# Changes to a minibinder against human electron transfer flavoprotein beta subunit lysine methyltransferase

The target is human electron transfer flavoprotein beta subunit lysine methyltransferase.

Target sequence: AGSFLDPEIKAFLEENTEVTSSGSLTPEIQLRLLTPRCKFWWERADLWPHSDPYWAIYWPGGQALSRYLLDNPDVVRGKSVLDLGSGCGATAIAAKMSGASRILANDIDPIAGMAITLNCELNRLNPFPILIQNILNLEQDKWDLVVLGDMFYDEDLADSLHQWLKKCFWTYRTRVLIGDPGRPQFSGHSIQHHLHKVVEYSLLESTRQENSGLTTSTVWGFQP

Starting binder sequence: MDLSREELINNLEYFVEKLKEVEEAGKNELLKDYYKIRIKSFKKVLNLSDEEVDAIFKKVYSR

Computed backbone of the complex, before any changes:
């Protein structure tokens, strides 16, 4: 529970990340990210005593979702929103900026919890609740909207997400939006039978170079 | 940047080793992308050709 607010973790993040709003689809949002301007970018990962800090990368699925919510505030205004696999917290922040009434940011990495907290402060927002647990293992709650970016990177996880999302939809009529740049584990997954494209964004050059030549990222609606 | 060219090359090899480990474990596309991003940054800052990067990959994957 409050362990992700550890002062040593905060200090490490502040020393080894930079505050930036450039190079992404969402210049409105300030984020602490690990970038090539950071010393730690060039250091061996084993100097970081915790899990790999992929929460510190603003992945293209999250960028697309965040851009969409900022452009379309009616999607979240007055709604309860779960940001599943929140990472740096950008999509939850976009939801808050766009008028969501209730937000839960979920990630299994407690370091992401600290990052999300700091990123809310950077954007002059009061922190929304953060859950550091695998929410897929918990009894489901009612949400108006579930958003998830870049979560379809492993076959077993994709299967679990697909079943969990179906249950949310069937039980509570939860709206689901998925951000993904076309990763193989997403594009080849049976969930595709239940998706419709909502919007597609061209990625900025810096993001394209960092993502194996992927040039776009898409927001998908889910209708099982 | 405070790291020497030699230190940067050593750290590039490290990230290629990490990528190999993830590829051999399979299925984690996000972690693969994470290491690929780091590797591409080293290629750029060191001004390495595709052939020089390929040589490092061959070195690591032959171990």

Every structure here is predicted, and every gain or loss in binding is a model's estimate rather than a measurement.

## Step 1: Phe15Asp

Phe15, in the binder's first helix, lies against target Glu43 and Arg44. With aspartate there, the design ranks worse than the start, which remains the incumbent, the best design so far. Asp15 finds no steady partner, probably because a short carboxylate cannot cover the surface the ring did.

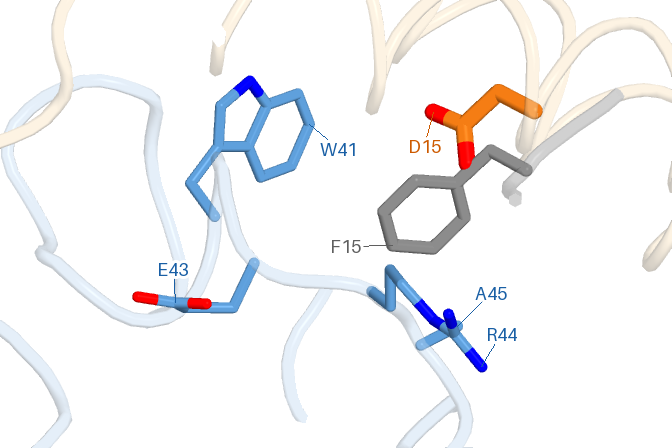
Phe15Asp beside target Trp41, Glu43, Arg44 and Ala45, with the old side chain gray, the new one orange and target residues blue. Only one of the repeated predictions is pictured each time, with dashes for its possible hydrogen bonds; the description keeps to bonds found in a majority of the models.

## Step 2: Leu30Ile

In the binder's second helix, Leu30 sits among target Tyr54, Trp59 and Tyr153. Isoleucine ranks about the same and is not kept. It loses Tyr54 but holds the other rings, suggesting that an equally large hydrophobic side chain can serve.

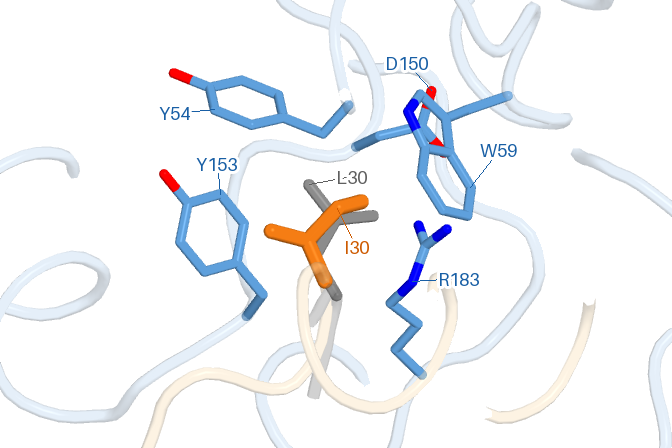
Leu30Ile among target Tyr54, Trp59 and Tyr153.

## Step 3: Arg38Val

Arg38, in the second helix, rests on target Trp41 and hydrogen-bonds to the target backbone at Phe40, Trp41 and Glu43. Valine leaves the ranking essentially unchanged, and the incumbent stays. Only the Trp41 packing survives, so the hydrogen bonds may barely repay the cost of stripping water from arginine.

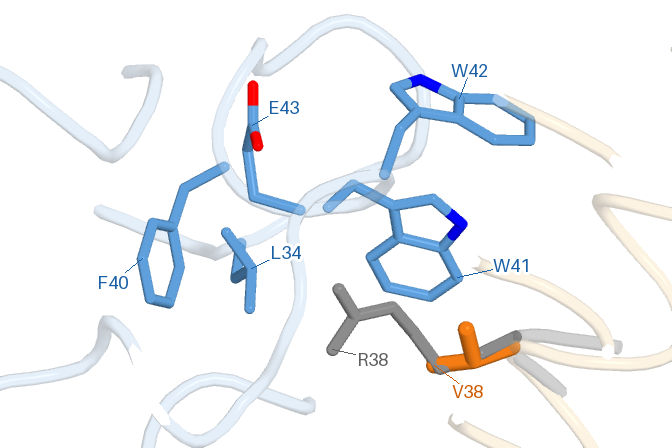
Arg38Val beside target Phe40, Trp41 and Glu43.

## Step 4: Met1Val

Met1, at the binder's amino terminus, touches target Trp42. The valine variant ranks about level and is set aside. Val1 meets the same ring, which apparently does not need methionine's length.

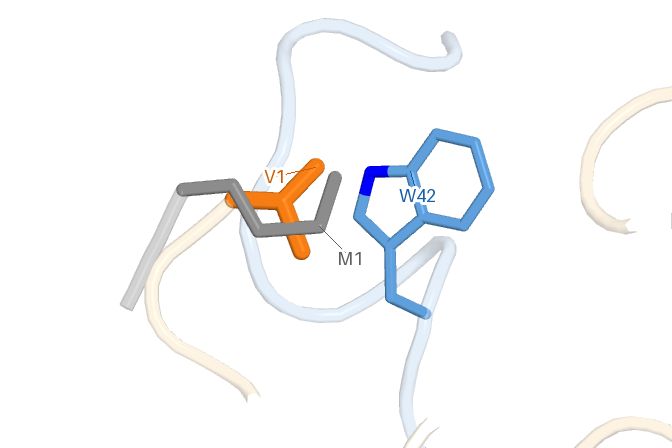
Met1Val next to target Trp42.

## Step 5: Arg38Ile

Isoleucine now replaces binder Arg38, with its backbone hydrogen bonds and packing against target Trp41. The ranking hardly moves, so arginine stays. Like valine, Ile38 keeps just the ring contact, again suggesting that nonpolar packing suffices here.

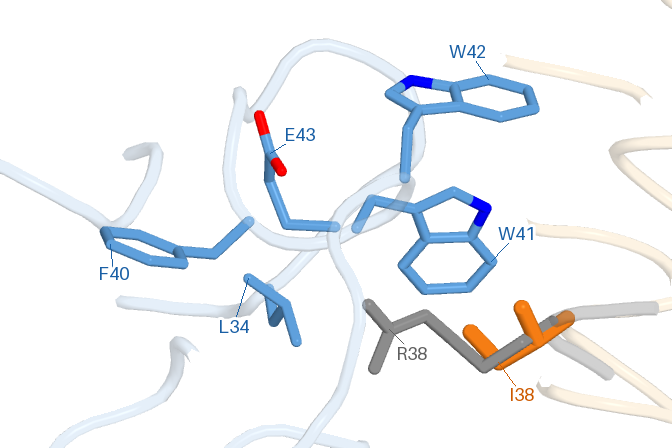
Arg38Ile beside target Phe40, Trp41 and Glu43.

## Step 6: Leu3Lys/Leu12Met/Asp33Ala/Ser41Val

Leu3, in the binder's opening loop, touches target Trp42, while first-helix Leu12 has no steady partner. In the second helix, Asp33 meets target Trp59 and forms a salt bridge with Arg183. Binder Ser41 hydrogen-bonds to target Trp41 and lies against it and Trp42.

Together the changes rank far worse and are dropped. The binder can no longer be placed reliably on the target, so contacts offer no explanation, and this step alone cannot assign blame.

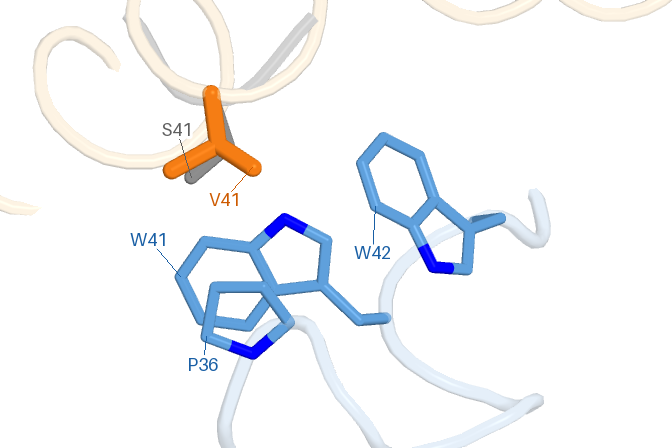
Ser41Val, one of this step's changes, near target Pro36, Trp41 and Trp42.

## Step 7: Ser41Val

Binder Ser41, tucked against target Trp41 and Trp42, now changes alone. This design ranks far worse, and serine stays. Valine still touches both rings but cannot hydrogen-bond to Trp41, and binder Leu3 loses target Trp42. The missing hydroxyl, the added bulk or both are probably responsible, and could account for much of the loss in step 6.

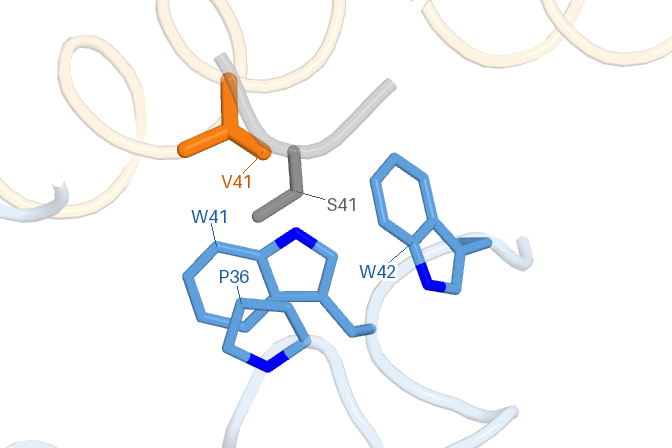
Ser41Val with target Pro36, Trp41 and Trp42.

## Step 8: Asp2Glu/Leu12Met/Glu21Lys/Val45Phe

Asp2, in the opening loop, forms a salt bridge with target Lys39, and second-helix Val45 touches target Trp42. First-helix Leu12 and Glu21 make no lasting target contact.

The combination ranks about even and is not adopted. Glu2 keeps the bridge but approaches the like charge of target Glu43, Phe45 stays on Trp42, and Met12 and Lys21 remain unengaged. The changes may each be neutral, or may cancel.

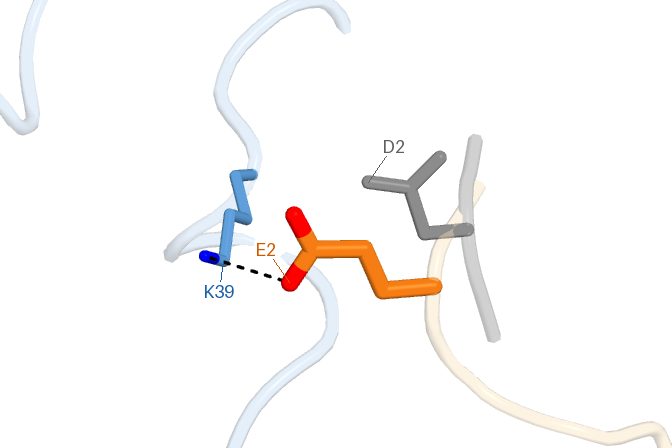
Asp2Glu beside target Lys39.

## Step 9: Lys27Arg

Lys27, in the loop between the binder's helices, only grazes target Tyr153 and Asp154. Arginine ranks much the same and is not retained. It forms salt bridges with target Asp154 and Asp156, while binder Asp2 loses its bridge to Lys39. Competition from water may limit what such pairs are worth.

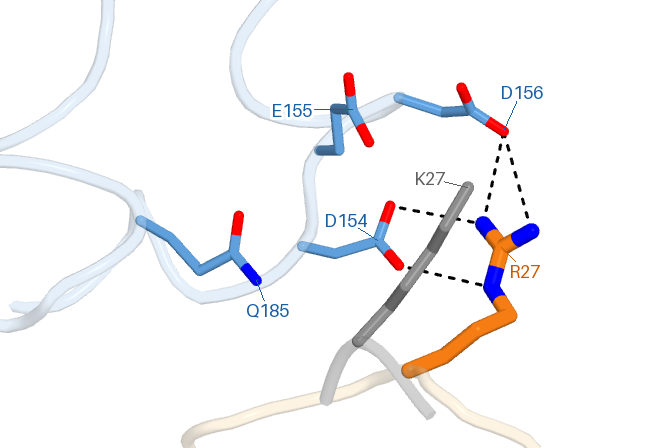
Lys27Arg near target Asp154, Glu155 and Asp156.

## Step 10: Ile37Met

Ile37, midway along the second helix, contacts target Trp41, Trp59 and Glu210. Methionine ranks better, giving a new incumbent. It keeps those partners and adds target Ile57, while binder Lys27 pairs with target Asp156. Shedding isoleucine's branch near the backbone may ease the fit; whether the added contacts matter is uncertain.

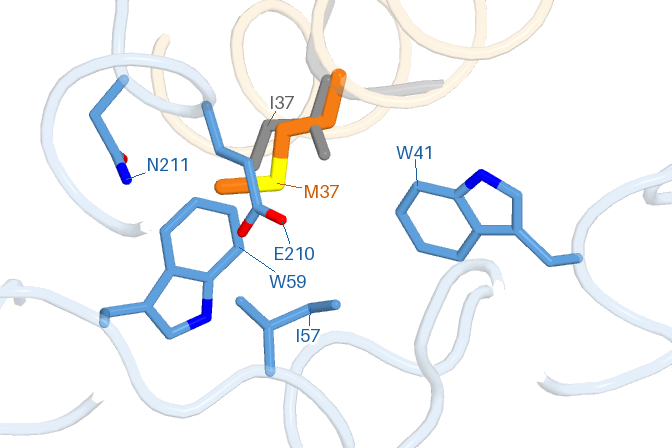
Ile37Met among target Trp41, Ile57, Trp59 and Glu210.

## Step 11: Met1Leu

Leucine replaces binder Met1, which leans on target Trp42. No real difference in rank results, and the incumbent stands. Leu1 touches the same ring, as valine did, so this terminal position seems indifferent to the exact hydrophobic shape.

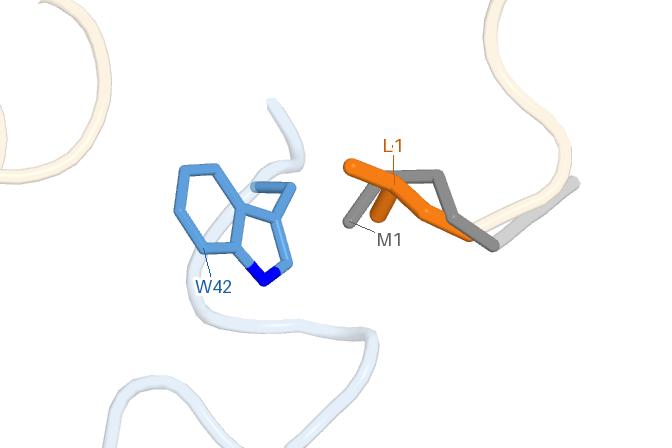
Met1Leu next to target Trp42.

## Step 12: Val45Tyr

Val45, late in the second helix, also rests against target Trp42. Tyrosine ranks slightly better and is carried forward. Its partner is unchanged, but a broad ring may cover the tryptophan a little more fully. Phenylalanine appeared here only alongside other changes, so the hydroxyl's role is unresolved.

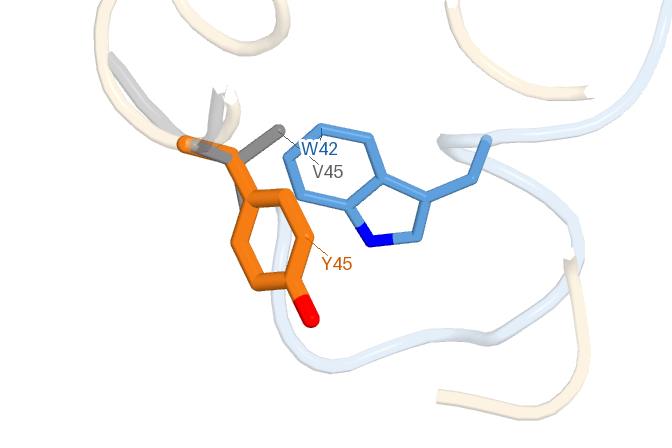
Val45Tyr against target Trp42.

## Step 13: Tyr14Glu

First-helix Tyr14 lies along target Arg44, Ala45 and Asp46, hydrogen-bonding to the backbone of Ala45 and Asp46. Glutamate ranks on a par and is not kept. It preserves those bonds and the packing with Arg44 and Ala45, perhaps offsetting its nearness to the negative Asp46.

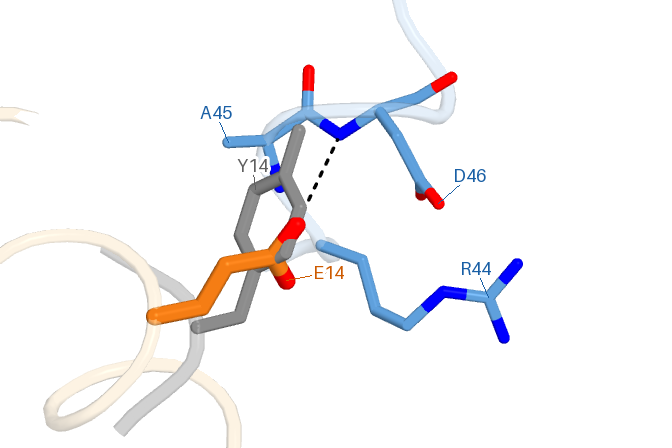
Tyr14Glu beside target Arg44, Ala45 and Asp46.

## Step 14: Tyr14Asp

Aspartate replaces the same binder tyrosine along target Arg44 to Asp46. The ranking is about unchanged, and tyrosine remains. Asp14 keeps only the Ala45 backbone bond and sits near Asp46's like charge. With either acid, binder Asn11 and Lys18 gain packing on this stretch, which may compensate.

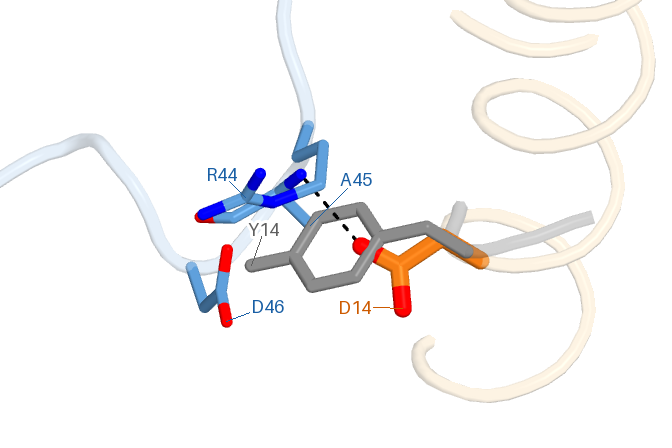
Tyr14Asp beside target Arg44, Ala45 and Asp46.

## Step 15: Leu30Val

Binder Leu30, nestled among target Tyr54, Trp59 and Tyr153, shortens to valine. The design ranks worse and is discarded. Val30 trades Tyr54 for target Arg183, and binder Leu31 and Tyr34 also lose Tyr54. Since isoleucine gave up that ring without penalty, the smaller volume and wider loosening are likelier causes.

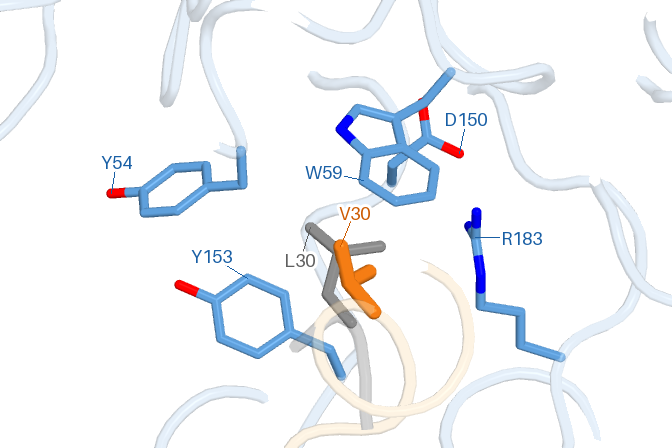
Leu30Val among target Tyr54, Trp59, Tyr153 and Arg183.

## Step 16: Asn10Asp/Glu21Lys/Met37Ile/Tyr45Val

First-helix Asn10 and Glu21 have no stable target partners. Binder Met37 touches target Trp41, Ile57, Trp59 and Glu210, and binder Tyr45 touches target Trp42.

This set ranks worse, leaving the incumbent in place. Asp10 just brushes target Arg44, Lys21 stays unengaged, Ile37 loses Ile57, and Val45 keeps Trp42. Undoing the earlier gains plausibly explains the decline, although no change is isolated.

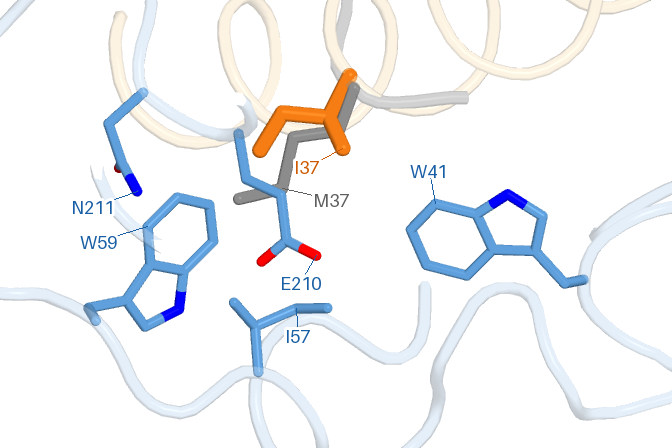
Met37Ile among target Trp41, Ile57, Trp59 and Glu210.

## Step 17: Met37Pro

Proline replaces binder Met37 amid target Trp41, Ile57, Trp59 and Glu210. The two designs rank about alike, and methionine stays. Pro37 retains only Trp41 and Glu210, and proline usually strains a helix. The contacts do not explain this tolerance, but it argues that reaching Ile57 is not essential.

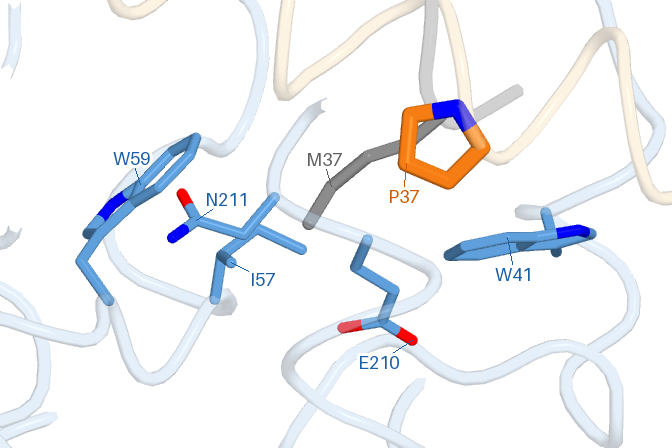
Met37Pro among target Trp41, Ile57, Trp59 and Glu210.

## Step 18: Ser4Thr/Leu12Met/Asn28Asp/Tyr34Asp

Ser4, in the opening loop, and first-helix Leu12 lack steady target contacts. Asn28, just before the second helix, touches target Tyr153. Within that helix, Tyr34 spreads across target Asp52, Pro53, Tyr54, Ile57 and Trp59.

The combination ranks better and becomes the incumbent. Asp28 keeps Tyr153 and adds packing and a hydrogen bond with Tyr54, whereas Asp34 scarcely reaches Ile57 and Trp59. Thr4 and Met12 stay unengaged. Binder Lys36 and Lys40 gain hydrogen bonds to target Ser212 and the Arg208 backbone, respectively. The new polar contacts may outweigh the lost aromatic packing, but no single change can take the credit.

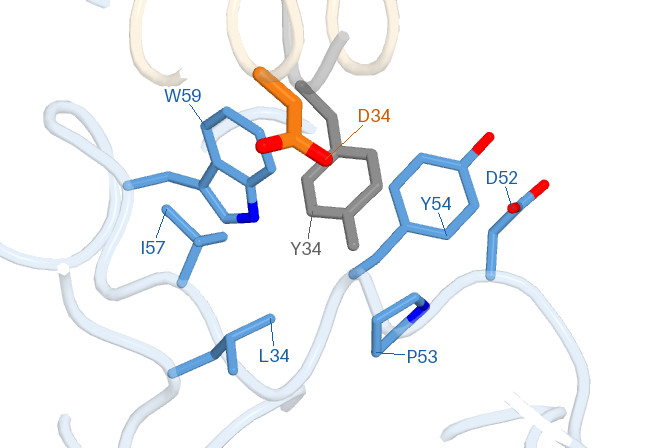
Tyr34Asp near target Asp52, Pro53, Tyr54, Ile57 and Trp59.

## The final design

The best design overall carries Ser4Thr/Leu12Met/Asn28Asp/Tyr34Asp/Ile37Met/Val45Tyr. It ranks far better than the start, and its interface is predicted with confidence.

Final binder sequence: MDLTREELINNMEYFVEKLKEVEEAGKDELLKDDYKMRIKSFKKYLNLSDEEVDAIFKKVYSR

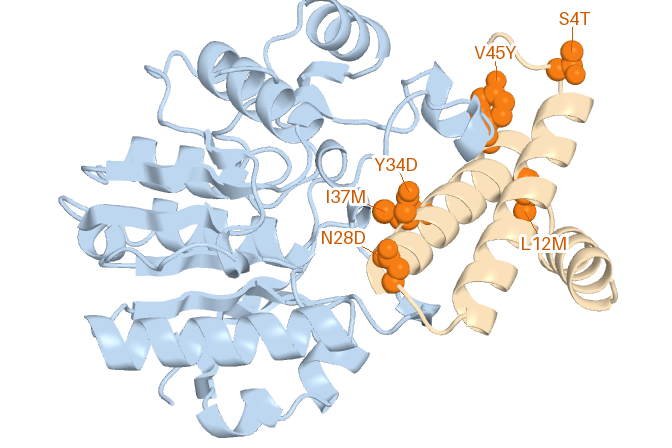
The final complex, with the target pale blue, the binder pale orange and side chains that differ from the start as orange spheres.

## What this target wants from a binder

The predictions favor a binder that covers two aromatic patches. At target Trp41 and Trp42, they favor a small hydrogen-bonding serine at binder position 41, methionine over isoleucine at 37 and, slightly, tyrosine over valine at 45. Nearby, binder Phe15 supplies a ring against target Glu43 and Arg44.

At target Tyr54, Trp59 and Tyr153, they favor a leucine-sized hydrophobic side chain at binder position 30. Binder Asp28 and Asp34 are supported only as part of a group of changes.

Binder positions 1, 14 and 38 tolerate the replacements tried, and extra salt bridges from position 27 bring no predicted gain in binding. The choices to avoid, by these predictions, are aspartate at 15, valine at 30 and above all valine at 41.